# Designing a minibinder against serine O-acetyltransferase

The target is a serine O-acetyltransferase from Actinomycetota, possibly one domain of a larger protein. Enzymes of this family acetylate serine on the way to cysteine. The site is a largely helical, hydrophobic surface near the N-terminus, bordered by basic residues.

Target sequence: MLDWLLEDYAGDFARLPRAIARFALDPEFRVISKVRHVNCLSGVRAKYASRRLRSGYPIIFAARAVAGRGFRLPHYIGVVIGDRVVMGDRCTIYQNVTLGQNRGGFPTLGNGVTVYAGSVVVGDIRIGDNAIIGANSVVTKDVPPNAIVAGAPARVIRYRDPNKDEELF

Starting binder, 73 residues: SKEEQEAWLQFFEIFMEMDDNGKLSEEQKKTLESIAEKLPEYKEEFDEFKELVEKGDFEEATKVFGKKLAEKN

Modelled complex:
């Protein structure tokens, strides 16, 4: 039922009481847990859980949005993830990021995508695997795999080395 | 054990379904009592949690329970 809890957050914590204590005391862990809960539901239950999440925390994770395994919200404040947004595994979304609609379309993010703070990603576009969207960017066109994009409107500034971490912010 | 793991998962579901209003349904109250019986070393903590939730002190209930759970683990 809550297998993601045992799998995603059972790193050095082999025991469920530790995860529950973290849920009680760590608002970032609590929010990501609630996002996973919405993501595991469908229909009316997902809509209800999504509404309760946004009534308690300054984040919108829509009922039909999909986040893969290893999804991270380092700073959930001001994040908006729209109803048909699909994200692959290990995506990271920073504060004040909008993944949303443009002309009826919603973005699809690949695996390992990082969206830095303040960025807007909208429309029926694809963000390729391991792409990095630099802070305060406006992305309205497809982003190739491994690309680092920035700006408003965003453009590719370089391609990342898949064996290195990139810090743009 | 499996029974203890299931009890913790049931409790986590209660946490997930509680929101800012934090009221327990009658079914949730019965489930919480069952959880406390299955986890007797935490019965005092569960009883305190239930009492605080019944008084409407949901933020306090969560923080007190979380702190005591962390201290034991």
């Amino acid at each position: 039922m809550l297998d993601w809890l045992l799998e995603d957050y059972a790193g050095d914590f082999a025991r469920l009481p530790r995860a529950i204590a973290r849920f009680a005391l760590d608002p970032e862990f609590r929010v990501i847990s609630k996002v996973r809960h919405v993501n595991c539901l469908s229909g009316v239950r997902a809509k209800y859980a999504s509404r309760r999440l946004r009534s308690g925390y300054p984040i919108i994770f829509a009922a039909r949005a999909v986040a893969g395994r290893g999804f991270r919200l380092p700073h959930y404040i001001g994040v908006v993830i729209g109803d048909r947004v699909v994200m692959g595994d290990r995506c990271t979304i920073y504060q004040n990021v909008t993944l949303g609609q443009n002309r009826g379309g919603f973005p699809t993010l690949g695996n390992g995508v990082t969206v830095y703070a303040g960025s807007v990603v909208v429309g029926d576009i694809r963000i390729g695997d391991n792409a990095i969207i630099g802070a305060n960017s406006v992305v309205t066109k497809d982003v190739p795999p491994n690309a680092i994009v920035a700006g408003a409107p965003a453009r590719v500034i370089r391609y990342r080395d898949p064996n290195k971490d990139e810090e743009l912010f | 054990s499996k029974e203890e793991q299931e009890a913790w998962l049931q409790f986590f579901e209660i946490f997930m379904e509680m929101d800012d209003n934090g009221k327990l349904s009658e079914e949730q109250k019965k489930t919480l009592e069952s959880i406390a019986e299955k986890l007797p070393e935490y019965k005092e903590e569960f009883d305190e949690f239930k009492e605080l939730v019944e008084k409407g002190d949901f933020e306090e209930a969560t923080k007190v329970f979380g702190k005591k759970l962390a201290e034991k683990n």

The binder meets the site with helices 1 and 4 and its C-terminal loop. All structures and binding outcomes here are computational estimates, and none has been measured. Each design mutates the current lead, initially the starting binder, and is compared with it.

## Helix 1 and the hydrophobic patch

The first mutation is F11R, in helix 1, where the binder's Phe11 rests against target Ile20. It is predicted to diminish binding sharply. No reliable bound arrangement emerges, probably because a nonpolar surface cannot compensate arginine for the water its charge would lose.

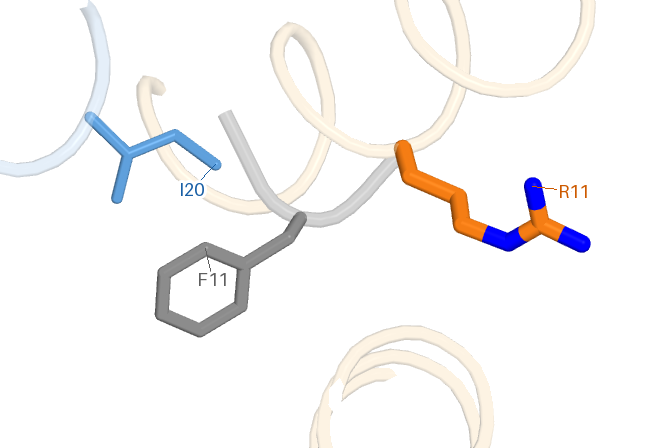
F11R beside target Ile20, with the old side chain gray, the new one orange and target residues blue. Dashes in these pictures mark polar contacts in a single prediction; the description keeps to bonds found in a majority of the models.

One turn along, F15W replaces a phenylalanine that contacts target Ile20, Phe23 and Ala24. Predicted binding falls. Tryptophan keeps the same partners, and binder Asp19 gains a contact with target Lys34, so lost contacts are not the explanation. The larger ring may simply fit less comfortably.

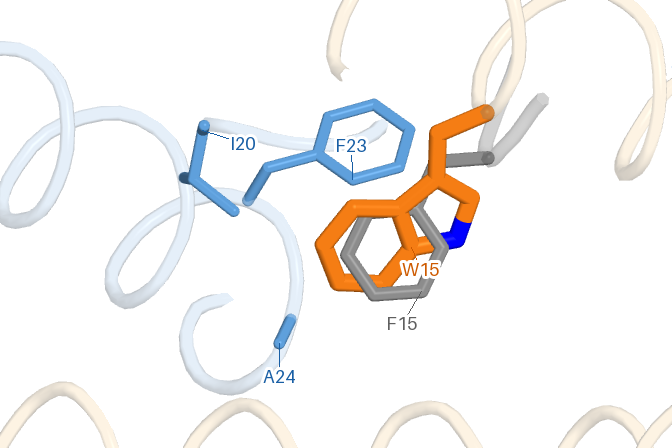
F15W with target Ile20, Phe23 and Ala24.

## Helix 4 and the edges of the site

F65I and L69V come together in helix 4. The binder's Phe65 only grazes target Ile20, while its Leu69 lies against Pro17, Ile20 and Ala21. The pair is predicted to diminish binding. Ile65 now meets target Ile20, but the shorter Val69 no longer reaches it. Binder Phe15 also loses target Ala24, and binder Asn73 loses target Pro17 and a backbone hydrogen bond with Arg18. The helix may sit less snugly, though neither mutation can be singled out.

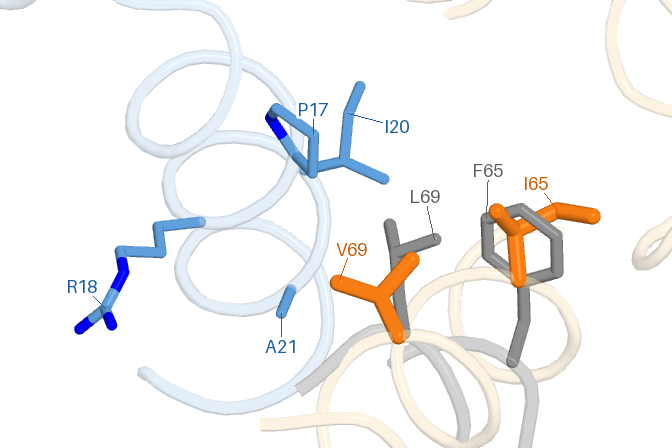
F65I and L69V with target Pro17, Arg18, Ile20 and Ala21.

Back in helix 1, E17I alters a residue that makes a backbone hydrogen bond with target Arg52. Predicted binding is essentially unchanged. Isoleucine finds no lasting partner, while binder Asp19 gains contact with target Lys34 and a hydrogen bond to Tyr57. These changes may offset each other, or matter little.

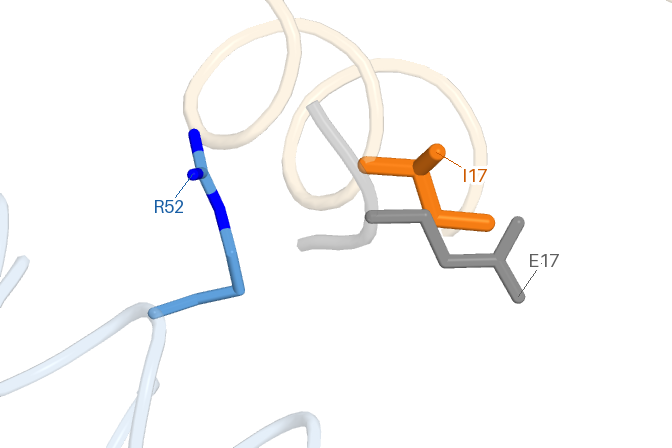
E17I near target Arg52.

K63I replaces a helix 4 lysine that just brushes target Leu25. It is predicted to boost binding, and it becomes the current lead. Isoleucine also only skims that leucine, while binder Asp19 gains target Phe23, Lys34 and a hydrogen bond to Tyr57. Similar gains accompanied E17I without benefit, so the contacts do not fully explain this result. Removing a positive charge near a nonpolar surface may help.

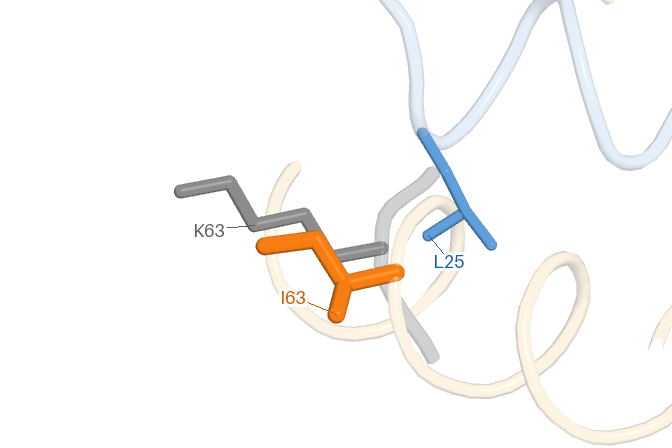
K63I beside target Leu25.

## The central face of helix 1

The binder's Phe12 nestles among target Leu2, Leu5, Ala19, Ile20 and Phe23. Mutating it, F12K, is predicted to diminish binding severely. The binder no longer settles into a credible position. Lysine probably fails to fill the ring's space and brings a charge into an oily pocket.

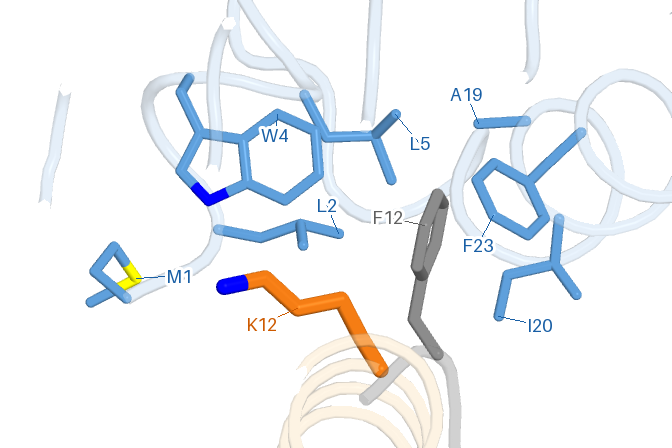
F12K with target Met1, Leu2, Trp4, Leu5, Ala19, Ile20 and Phe23.

F15M revisits the phenylalanine facing target Ile20, Phe23 and Ala24. The prediction is a boost in binding, and the mutation joins K63I in the current lead. Methionine keeps these partners. Binder Phe12 gains target Phe29 and binder Asp19 adds packing with target Tyr57, although binder Met16 loses target Lys34. A flexible nonpolar chain may let the helix settle better than a rigid ring does.

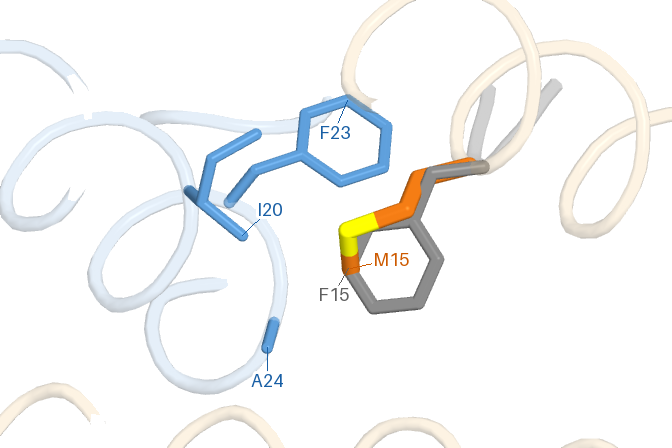
F15M with target Ile20, Phe23 and Ala24.

L9M changes a helix 1 leucine that touches target Leu6 in the current lead. It leaves predicted binding about level and is not kept. Methionine holds that contact and adds target Leu2, suggesting that either nonpolar side chain serves here.

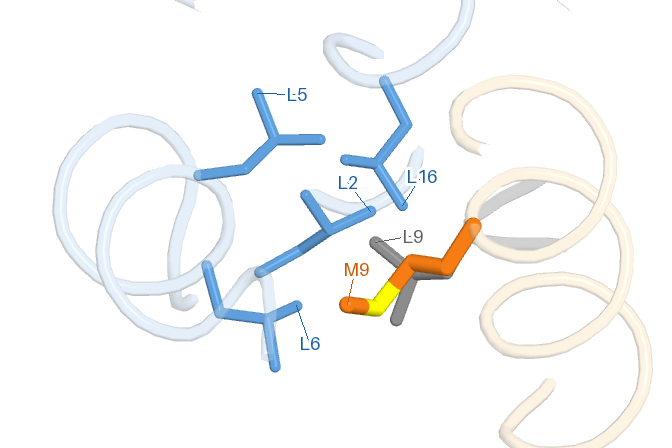
L9M with target Leu2, Leu5, Leu6 and Leu16.

## Both helices around target Ile20

In helix 4, L69F replaces a leucine that now contacts target Pro17 and Ile20. A large loss of binding is predicted. The ring touches target Pro17, Arg18 and Ala21 but misses Ile20. It may be too broad for the space leucine occupies.

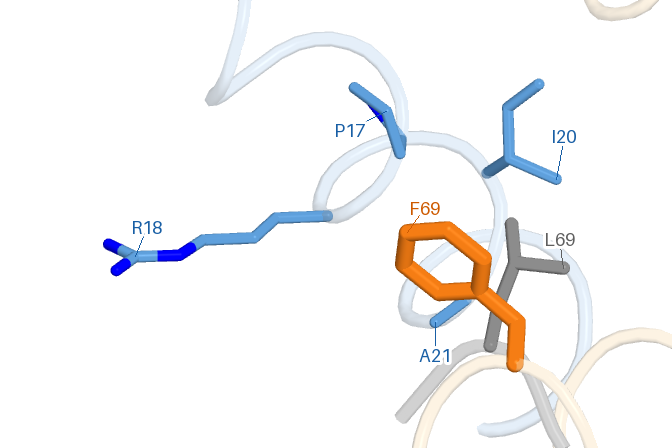
L69F with target Pro17, Arg18, Ile20 and Ala21.

The next design combines M15H and N21A in helix 1. The binder's Met15 covers target Ile20, Phe23 and Ala24, while its Asn21 lightly brushes target Tyr48 and Arg52. Together they are predicted to diminish binding greatly. His15 retains only target Phe23, Ala21 of the binder has no persistent partner, and binder Gln5 loses target Leu6. A polar ring on the hydrophobic patch is the likelier cause, but it is not tested alone.

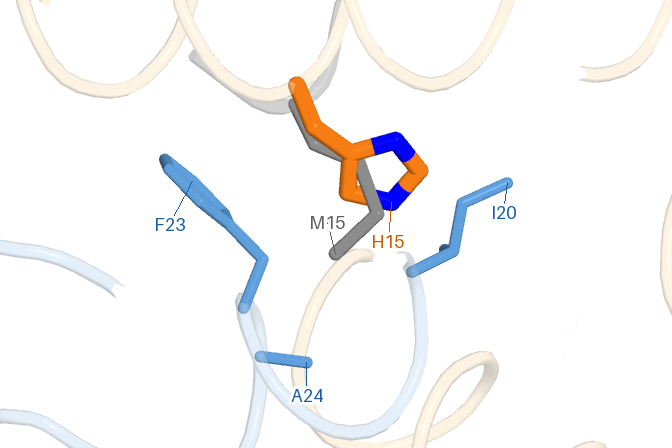
M15H with target Ile20, Phe23 and Ala24.

## The polar contacts

D19E in helix 1 is paired with N73A in the terminal loop. The binder's Asp19 touches target Phe23, forms a salt bridge with Lys34 and hydrogen bonds to Tyr57. Its Asn73 rests on target Pro17 and makes a backbone hydrogen bond with Arg18. This design is predicted to diminish binding. Glu19 preserves the salt bridge and hydrogen bond and reaches target Arg30, whereas Ala73 merely touches target Arg18. Either the loosened terminus or the longer acid could be responsible.

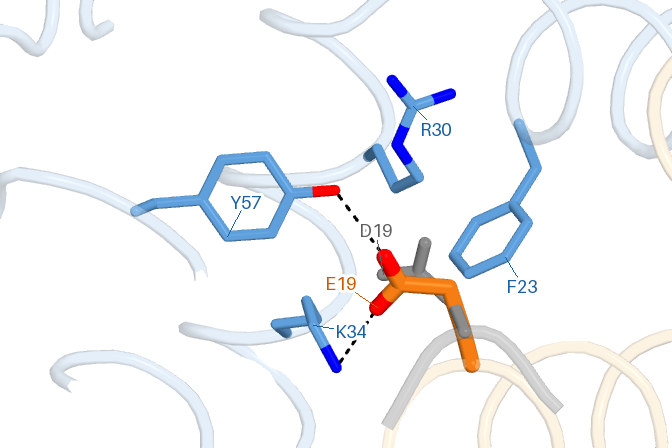
D19E with target Phe23, Arg30, Lys34 and Tyr57.

D19Y mutates that aspartate alone, with its links to target Phe23, Lys34 and Tyr57. Predicted binding drops steeply. Tyrosine lies against target Phe23, Arg30 and Lys34 and makes a backbone hydrogen bond with Arg52, but the salt bridge and the bond to Tyr57 disappear. Binder Gln5 also loses target Leu6. Aromatic packing seems a poor substitute for a negative charge among these basic residues.

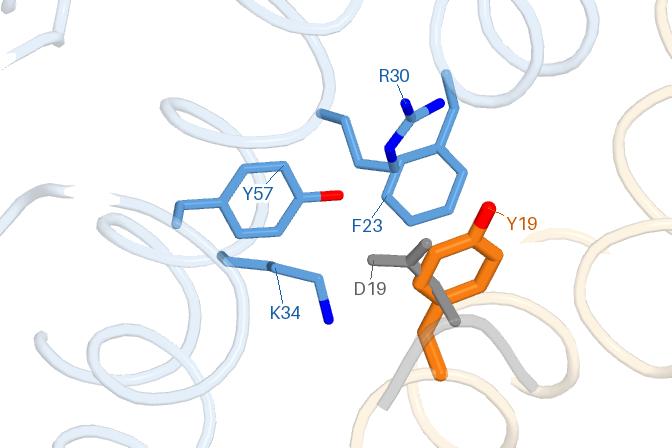
D19Y with target Phe23, Arg30, Lys34 and Tyr57.

## Nonpolar packing along helices 1 and 4

A70M lengthens a helix 4 alanine that has only glancing contact with target Ala21 and Leu25. No appreciable change in binding is predicted, and the current lead stands. Methionine does settle against both, so extra contact at this edge appears to be worth little.

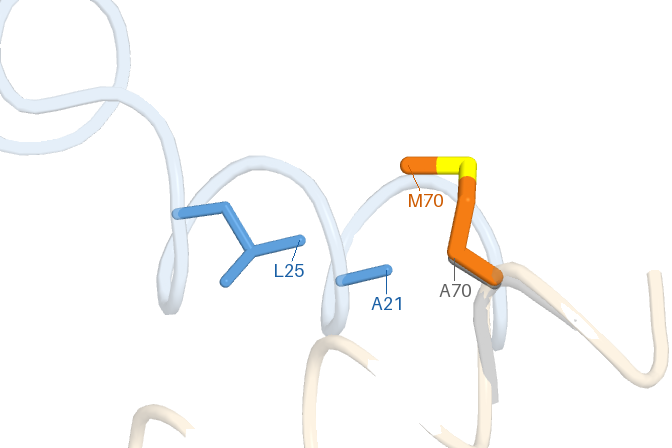
A70M with target Ala21 and Leu25.

F11L and T62A change both helices at once. The binder's Phe11 contacts target Ile20, and its Thr62 contacts target Ala24. The combination is predicted to boost binding, so both mutations enter the current lead. Leu11 keeps target Ile20, while Ala62 only grazes target Ala24 and binder Met15 loses it. Binder Asp19 gains a salt bridge with target Arg30. The smaller side chains may permit a better seating, though the credit cannot be divided.

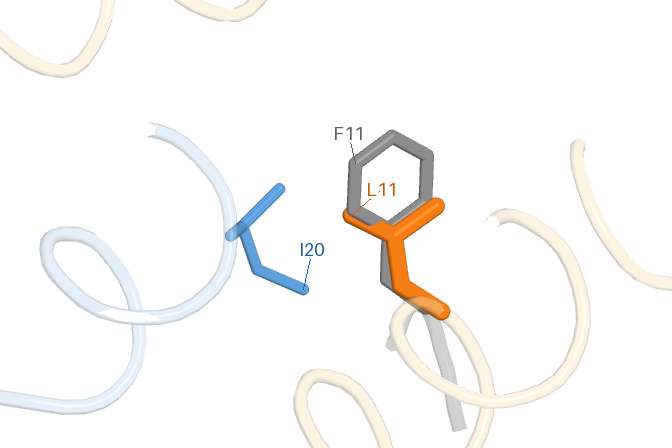
F11L beside target Ile20.

M15F restores the starting residue where methionine now touches target Ile20 and Phe23. In this setting it is predicted to diminish binding strongly. Phenylalanine keeps both partners, and binder Met16 gains target Ser33. However, binder Asp19 loses packing with target Phe23 and Lys34, and binder Asp20 loses a backbone hydrogen bond with target Arg52. The ring may shift the helix enough to disturb contacts a turn away.

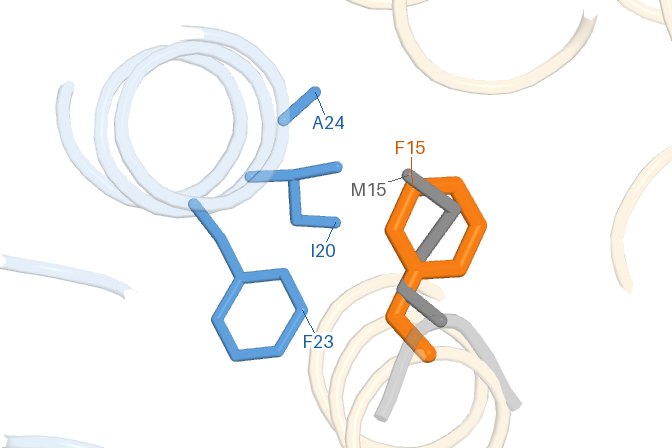
M15F with target Ile20, Phe23 and Ala24.

## Helix 4 beside target Pro17

F65W comes with N73D. The binder's Phe65 now lies against target Ile20, and its Asn73 still touches target Pro17 and has its backbone hydrogen bond with Arg18. The predicted result is a large decline in binding. Trp65 keeps target Ile20 and hydrogen bonds to the Pro17 backbone, while Asp73 trades the old contacts for a salt bridge with target Arg18. Binder Leu9 gains target Leu5, and binder Glu13 loses target Leu2. Crowding or a rearranged terminus could outweigh the new polar bonds, but the contacts do not settle which.

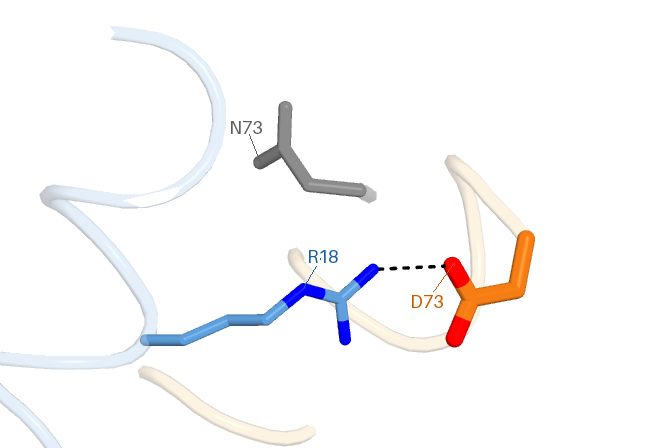
N73D beside target Arg18, with the old binder laid onto the new pose.

L69F is now tried alongside F11L and T62A, with the binder's leucine still against target Pro17 and Ile20. It is again predicted to diminish binding, though less drastically. The ring meets target Pro17 and Ala21 but once more misses Ile20, and binder Glu13 loses target Leu2. With the valine variant, this suggests that reaching Ile20 matters here.

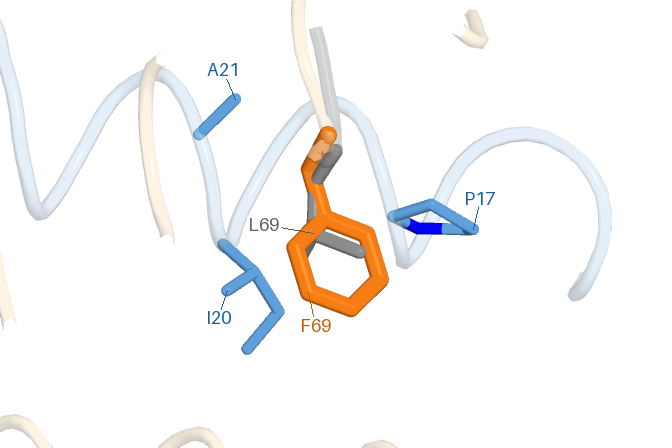
L69F with target Pro17, Ile20 and Ala21.

## What this target wants from a binder

The best design carries F11L, F15M, T62A and K63I. It is predicted to bind far better than the starting binder, with a confidently modelled interface.

Its sequence: SKEEQEAWLQLFEIMMEMDDNGKLSEEQKKTLESIAEKLPEYKEEFDEFKELVEKGDFEEAAIVFGKKLAEKN

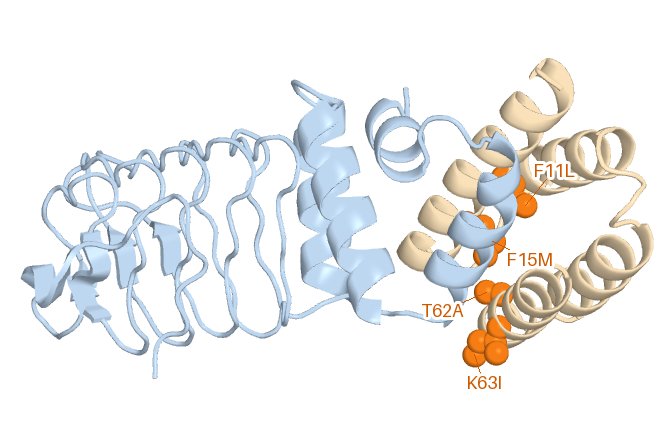
The whole final complex, with the target pale blue, the binder pale orange and side chains that differ from the start as orange spheres.

The predictions favor a nonpolar cluster around target Ile20, supplied by binder Trp8, Leu11, Phe12, Met15, Phe65 and Leu69. On the binder, they favor the buried aromatic at position 12, flexible methionine at 15 and leucine at 69. Isoleucine is preferred to lysine at 63, and Leu11 and Ala62 are supported as a pair.

At the polar border, they favor binder Asp19, which forms salt bridges with target Arg30 and Lys34 and a hydrogen bond to Tyr57. Binder Asp20 also pairs with target Lys34. Keeping binder Asn73 beside target Pro17 and Arg18 looks prudent, although it is never mutated alone.

The predictions disfavor positive charges at binder positions 11 and 12, and aromatic rings at 15, 19 and 69. Positions 9, 17 and 70 tolerate the nonpolar replacements tried, with no predicted gain. Overall, they favor matching shape and charge over simply adding contacts.